This site on acyl-CoA thioesterase poses a mixed chemical problem. Strands and loops set hydrophobic side chains beside lysines, a glutamate and small hydroxyl groups, so a binder must cover greasy surface without stranding polar atoms. The binder here is a nanobody, numbered sequentially along its chain. Every structure, and every gain, loss or tie in affinity, is computed rather than measured.

Target: MEFRTRKLIKPEDLNAGHTLFGGQLLKWIDEEAAIYAMCQLNNRRVTTKFMSEINFISPARLGDVVEIGIETTKIGITSITFKCEARVKDSEKAIIQIDEIVFVNLNENGVPTPHKKNKL

Starting nanobody, the first working design: QVKLQQSGGGLVQPGGSLRLSCAASESITGNYVVGWYRQAPGNQRELVATISSDGSTDYADSVKGRFTISRDNAKNTVYLQMNNLEPGDTAVYYCNLELIPDLSRIEDYWGQGTQVTVSS

The predicted pose of the binder on its target:
């Protein structure tokens, strides 16, 4: 798994307890995964279909640099599935692990359609 | 729980024809796609033909003009008609059903596999 995306935690990213807000972290992950899906499928018309097995492991704090890693785990006919980890860069301490993020490839009418990753 | 039962296949001489069948245990509604994959020993699975719920079809370049995917909704069955078979078509053929429900996770079902052997 390669960790190609980095986010510096700023004051606006924190919850009331002064740790990284889980919603902000999930937003960063969904955005990165969508970009990755668009690149892998060579199509901007993708939609997040499903996320599951979301495990919040440890907190991150102001001034930490968060690394996001995404890895393809399955290629369906119309779908692509990733696993994801976000970690603190210097310690490599896991913040969150997501076992399954599923994107669906869409045609111009918003209907699921076979993607080019299958070389058809 | 959908089950896919494959039939057809066997030994055929070059230039011959076979028809593979993939029967679903129940009628399939909503968005879906059925694909035929093939896998020769030592190779990765290769998607060769697809038929979507809207009737759209697609084919790998290696089989275009020789293979035809079709379906019979009354029998819940998808067919792969294989004409002008070549030794390079020798593989185990698998049907795959990808369901894309509006309100739940994507479901993925596989047939048991059917051997096709093209040999003098």

## Mutant 1

The substitutions are V33L, T50M, D102R and R105P. In CDR1, V33 rests on target I77 and T78, and CDR2's T50 grazes I77. In CDR3, D102's backbone bonds to target K49, while R105 pairs with target E100. Predicted affinity weakens sharply. No reliable pose emerges; crowding near I77 or proline's backbone constraint could be responsible.

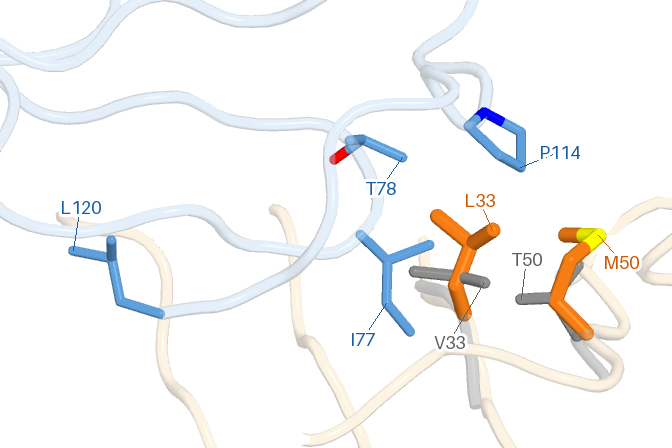
V33L and T50M near target I77, T78, P114 and L120, with old side chains gray, new ones orange and target residues blue. These views use one predicted model apiece and draw its polar contacts as dashes; some don't hold up in repeat predictions, and the text doesn't count them.

## Mutant 2

S52T and D58E alter CDR2 residues near target P114 and L120, respectively. S104G and R105S alter a backbone link to target K49 and the salt bridge to target E100. Afterward, predicted affinity is higher, and this becomes the working design. E58 lies against P114, G104 keeps the backbone link, and S105 hydrogen-bonds to E100 while still touching target F50. The salt bridge appears dispensable, though no substitution earns the credit alone.

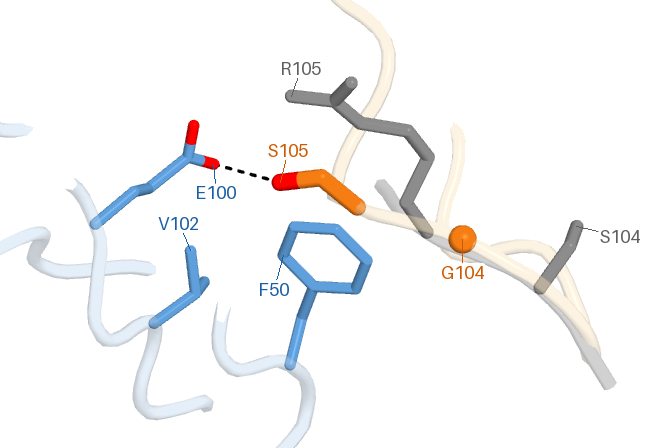
R105S and S104G beside target F50, E100 and V102.

## Mutant 3

T52S shortens a residue skimming target P112 and P114, and I106R replaces one lightly touching target V102 and V104. The predicted binding outlook is neutral, so the working design stays. R106 hydrogen-bonds to target S79 and packs against V102, but approaches the positive target K74. Gain and repulsion may cancel.

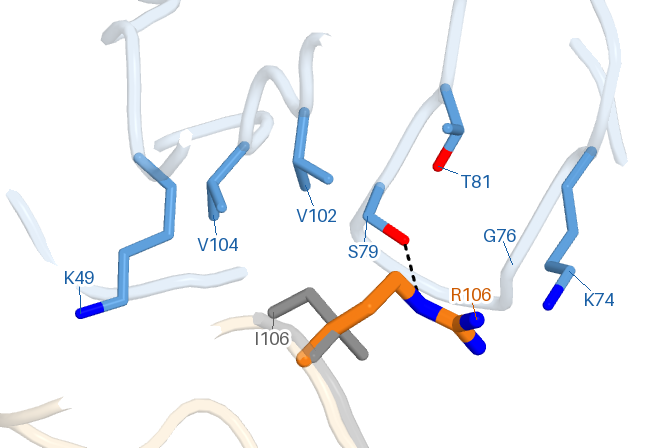
I106R among target K49, K74, G76, S79, T81, V102 and V104.

## Mutant 4

This mutant combines N31L, E98Q, I100V and I106T. N31 and I100 contact target P112, I106 sits near target V102, and E98 hydrogen-bonds to the target's I77–S79 segment. The set shifts predicted binding very unfavorably, leaving no dependable pose. E98Q is a plausible culprit, because an amide replaces one accepting oxygen with a donor and removes the charge.

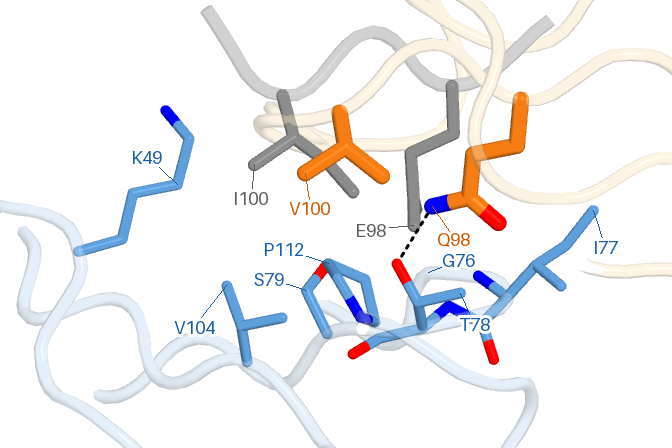
E98Q and I100V with target K49, G76 to S79, V104 and P112.

## Mutant 5

V33I and N96Q lengthen residues near target I77. S105D replaces the hydroxyl bonded to target E100, and D108S the salt-bridge partner of target K74. Together they strongly disfavor binding in the model. I33 and Q96 both contact I77, but S108 loses hold of the target and D105 puts negative charge beside E100. Those electrostatic costs probably outweigh the packing.

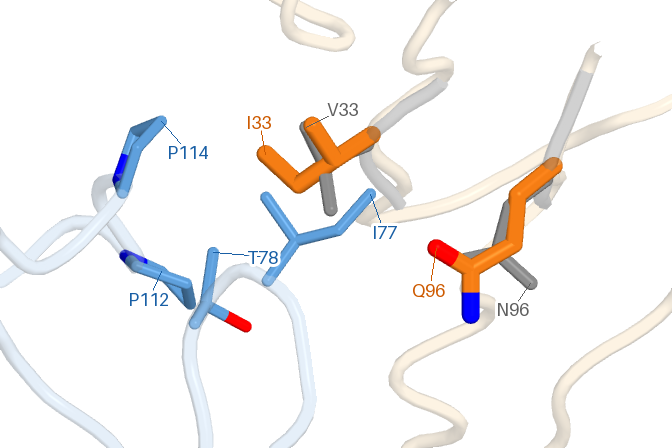
V33I and N96Q near target I77, T78, P112 and P114.

## Mutant 6

E98Y replaces the carboxylate bonded to target I77, T78 and S79, while L103Q changes a residue that only brushes target K49. With these in the binder, predicted affinity falls steeply and no convincing pose remains. Since L103 has so little contact, the likelier cause is a bulky ring unable to reproduce E98's hydrogen bonds.

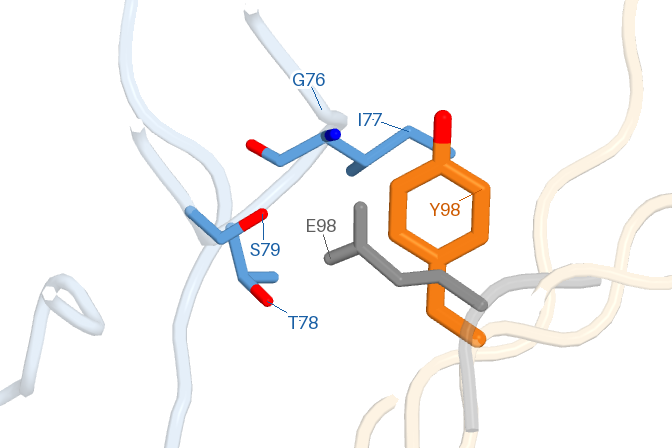
E98Y at target G76, I77, T78 and S79.

## Mutant 7

D54Q, D102G and L103K change residues with faint contacts, the first to target V111 and the others to target K49. S105A removes the hydroxyl bonded to target E100. This combination weakens predicted affinity. A105 still touches target F50 but cannot bond to E100, and G104 loses its link to K49. Those losses may outweigh new framework contacts with target K119.

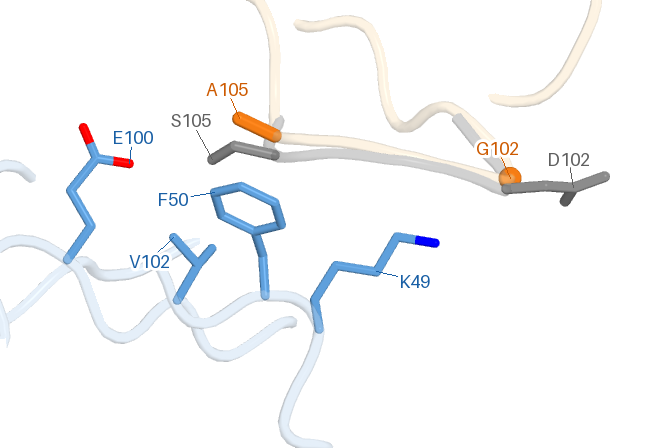
S105A and D102G near target K49, F50, E100 and V102.

## Mutant 8

I100D changes a side chain packed on target K49 and P112, and S105G strips the one meeting target F50 and E100. Predicted affinity is then much lower, with no trustworthy pose. Although aspartate might pair with lysine, it would sit against nonpolar surface here, and glycine offers E100 no hydroxyl.

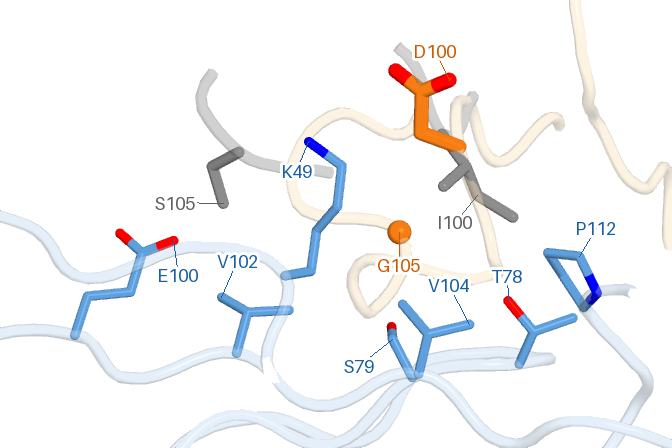
S105G and I100D overlaid on the earlier pose, with target K49, T78, S79, E100, V102, V104 and P112.

## Mutant 9

The substitutions are V33I, T52A, D54F and G104V. V33 contacts target I77 and T78, T52 and D54 skim the target's V111–P114 loop, and G104's backbone bonds to target K49. The predicted outlook is strongly negative, and the pose is uncertain. A branched valine may distort the CDR3 backbone, but the cause is not isolated.

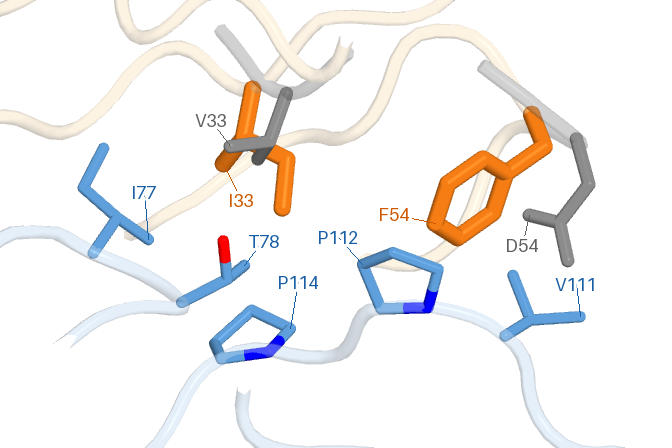
V33I and D54F near target I77, T78, V111, P112 and P114.

## Mutant 10

V33S changes the residue on target I77 and T78, and S56Q one without steady contact. D102R lies near target K49, and D108F replaces the partner of target K74. The set shifts predicted binding favorably and becomes the working design.

Q56 reaches target T113 and the P112 backbone with hydrogen bonds, F108 covers K74 and target G76, and R102's backbone bonds to K49. With the smaller S33 still on I77, E98 gains a bond to the target S79 backbone. The longer reach at 56 plausibly helps. D102R also appeared in mutant 1, so it guarantees nothing alone.

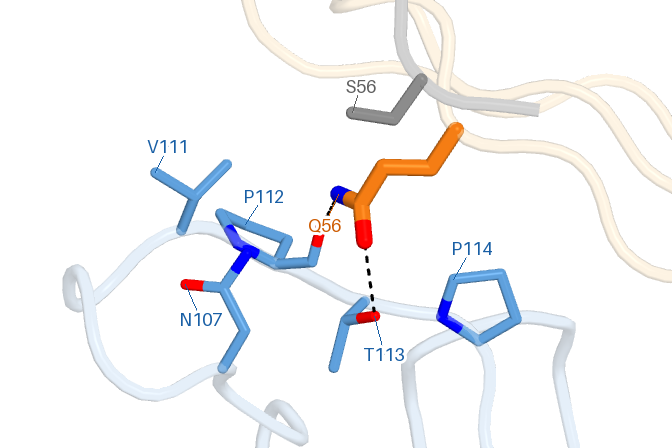
S56Q beside target N107, V111, P112, T113 and P114.

## Mutant 11

Q56V and E98Q alter the residues bonded to target T113 and to target I77–S79. S105R and I106F enlarge those at target E100 and V102. The model strongly disfavors this mutant's binding and finds no credible pose. Valine's side chain cannot hydrogen-bond, and glutamine again may be a poor stand-in for E98.

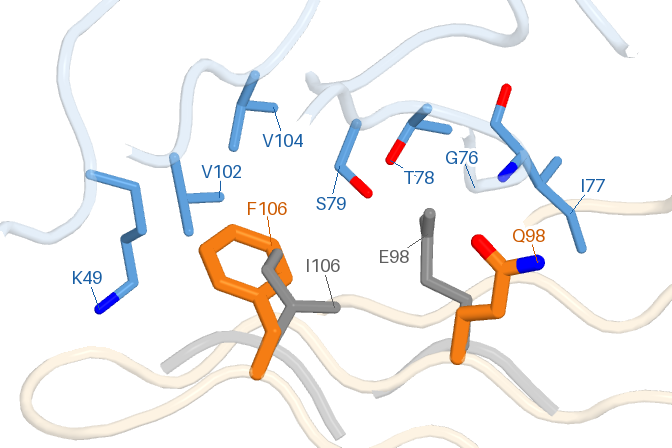
E98Q and I106F overlaid on the earlier pose, with target K49, G76 to S79, V102 and V104.

## Mutant 12

S33D, D54N, E58D and S105T change residues at target I77, V111, K116 and E100, respectively. With them, predicted affinity drops a long way. D33 gains a bond to target T78, D58 keeps the K116 salt bridge, and T105 still bonds to E100. However, N31 and Q56 both lose target P112, and D58 no longer reaches target P114. A looser hold on that loop may explain the drop.

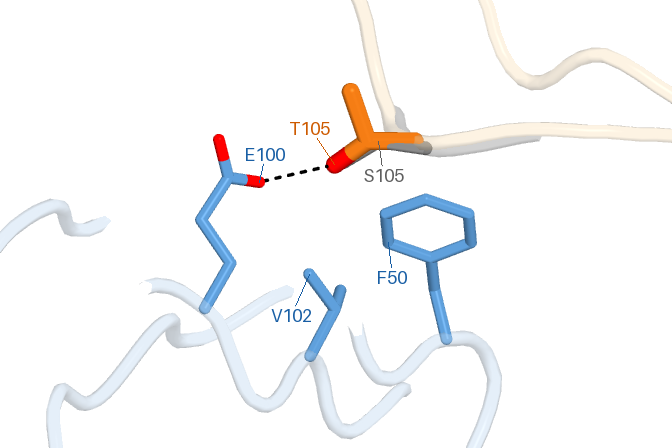
S105T beside target F50, E100 and V102.

## Mutant 13

I100V trims a residue packed on target K49, V104 and P112. R102K and G104L change two whose backbones bond to K49, and F108G removes the ring on target K74 and G76. Predicted affinity weakens greatly, and no pose is reliable. Lost packing and new bulk at 104 could each contribute.

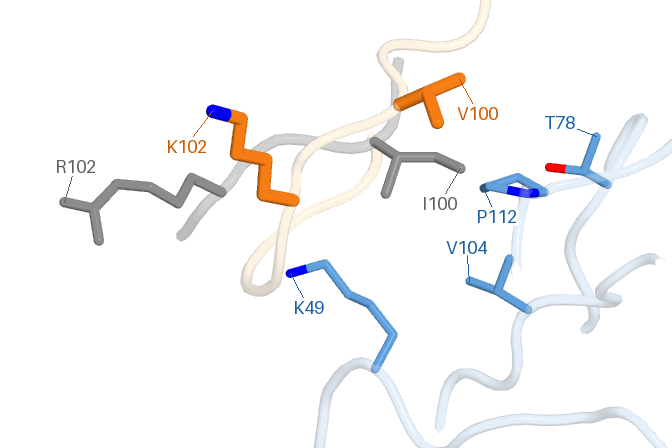
I100V and R102K overlaid on the earlier pose, with target K49, T78, V104 and P112.

## Mutant 14

S33V and S105R restore starting residues at target I77 and E100, while R102S and G104P change two backbone partners of target K49. The resulting predicted affinity is far lower. R105 regains its salt bridge, but positions 102 and 104 lose their K49 bonds, and Q56 lets go of target P112 and T113. Proline may reshape CDR3 enough to shift the whole binder.

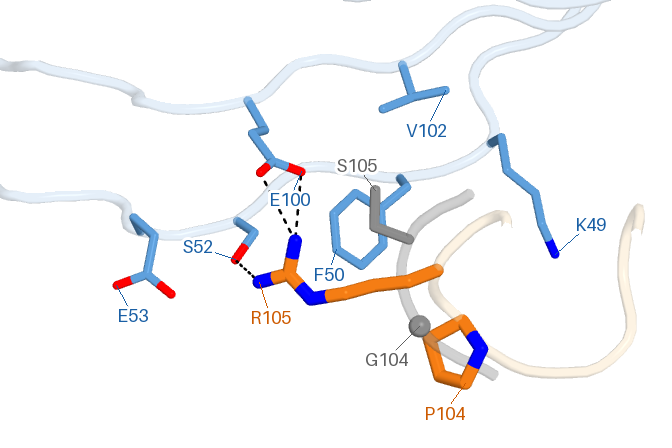
S105R and G104P near target K49, F50, S52, E53, E100 and V102.

## Mutant 15

N31W and S33Y place aromatics where small residues touch target P112 and I77. G104E and F108M alter residues at target K49 and K74. The predicted outlook is very poor, without a convincing pose. The rings may crowd the interface, though losing G104 is another candidate.

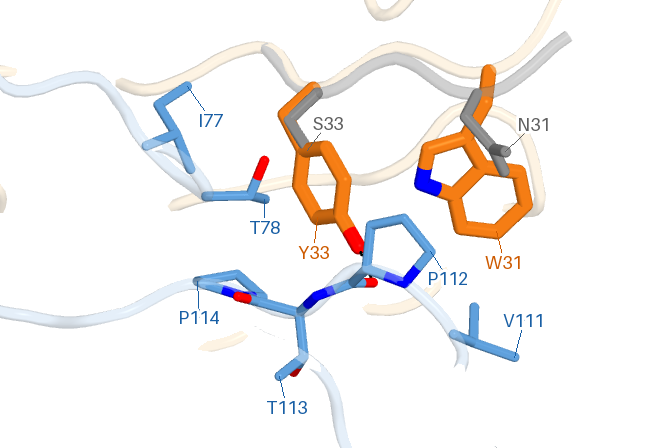
S33Y and N31W near target I77, T78 and V111 to P114.

## Mutant 16

N31Y, Q56R and E58D change residues along the target's P112–K116 stretch, and S105W replaces the hydroxyl at target E100. Predicted binding shifts far in the unfavorable direction. Y31 adds contact with target V111, but R56 keeps only the T113 bond, D58 leaves P114, and W105 makes no bond to E100. Extra bulk apparently fails to repay those losses.

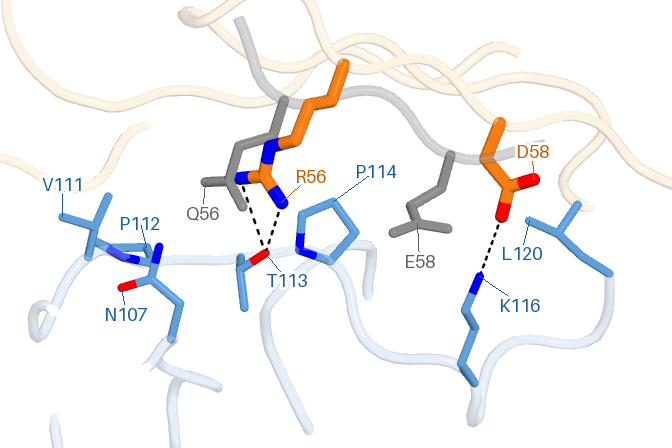
Q56R and E58D with target N107, V111 to P114, K116 and L120.

## Mutant 17

T50A and I106V shrink residues resting on target I77 and V102, respectively. The pair is predicted to favor binding and is carried forward. V106 keeps its contact and A50 eases off I77, which framework Y37 now meets again. Q56 gains a bond to target N107, and E58 packs against target K116. Smaller side chains may let the surfaces settle together.

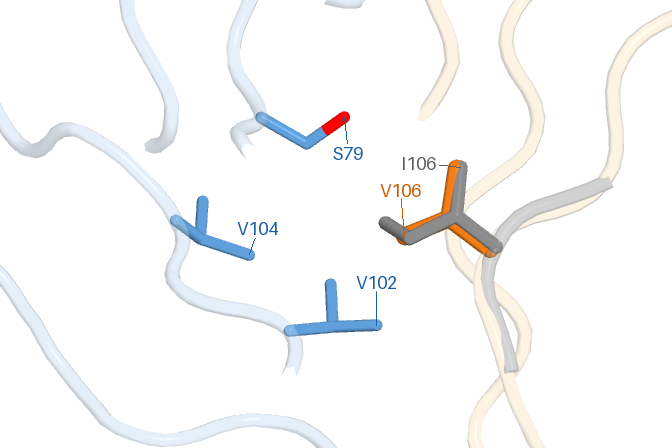
I106V beside target S79, V102 and V104.

## What the target asks for

Mutant 17 is the best design overall, with a confidently modelled interface and predicted binding far better than the start. It carries V33S, T50A, S52T, S56Q, D58E, D102R, S104G, R105S, I106V and D108F.

Final sequence: QVKLQQSGGGLVQPGGSLRLSCAASESITGNYSVGWYRQAPGNQRELVAAITSDGQTEYADSVKGRFTISRDNAKNTVYLQMNNLEPGDTAVYYCNLELIPRLGSVEFYWGQGTQVTVSS

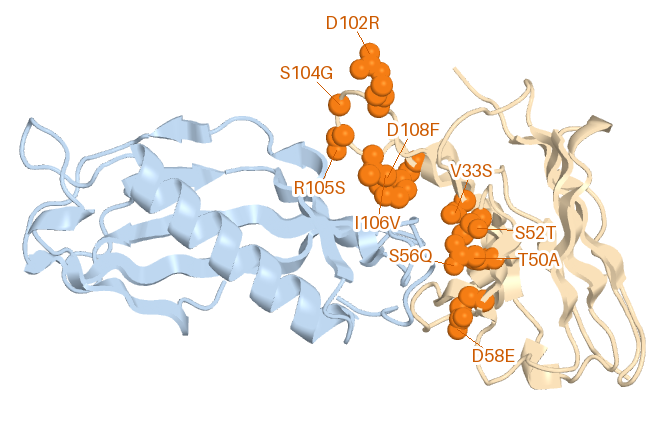
The final complex, with the target pale blue, the binder pale orange and side chains that differ from the start as orange spheres.

The predictions favor a carboxylate at binder position 98, facing the backbone and hydroxyls of target I77–S79, and isoleucine at 100 against target K49, V104 and P112. Every mutant altering either loses its pose, although neither is changed alone. They also favor backbone bonds from CDR3 to K49, with glycine at 104, and serine at 105 for target E100.

In CDR2, the favored residues are glutamine at 56 for target N107, P112 and T113, and glutamate at 58 for target P114 and K116. Small side chains at 33 and 50 suit target I77, valine at 106 suits target V102, and phenylalanine at 108 covers target G76.

The predictions argue against bulk at 31, 33 and 104, proline at 104 or 105, and negative charge beside target E100. Because substitutions come in groups, these are inferences, and an added salt bridge or contact is no assurance of better predicted binding.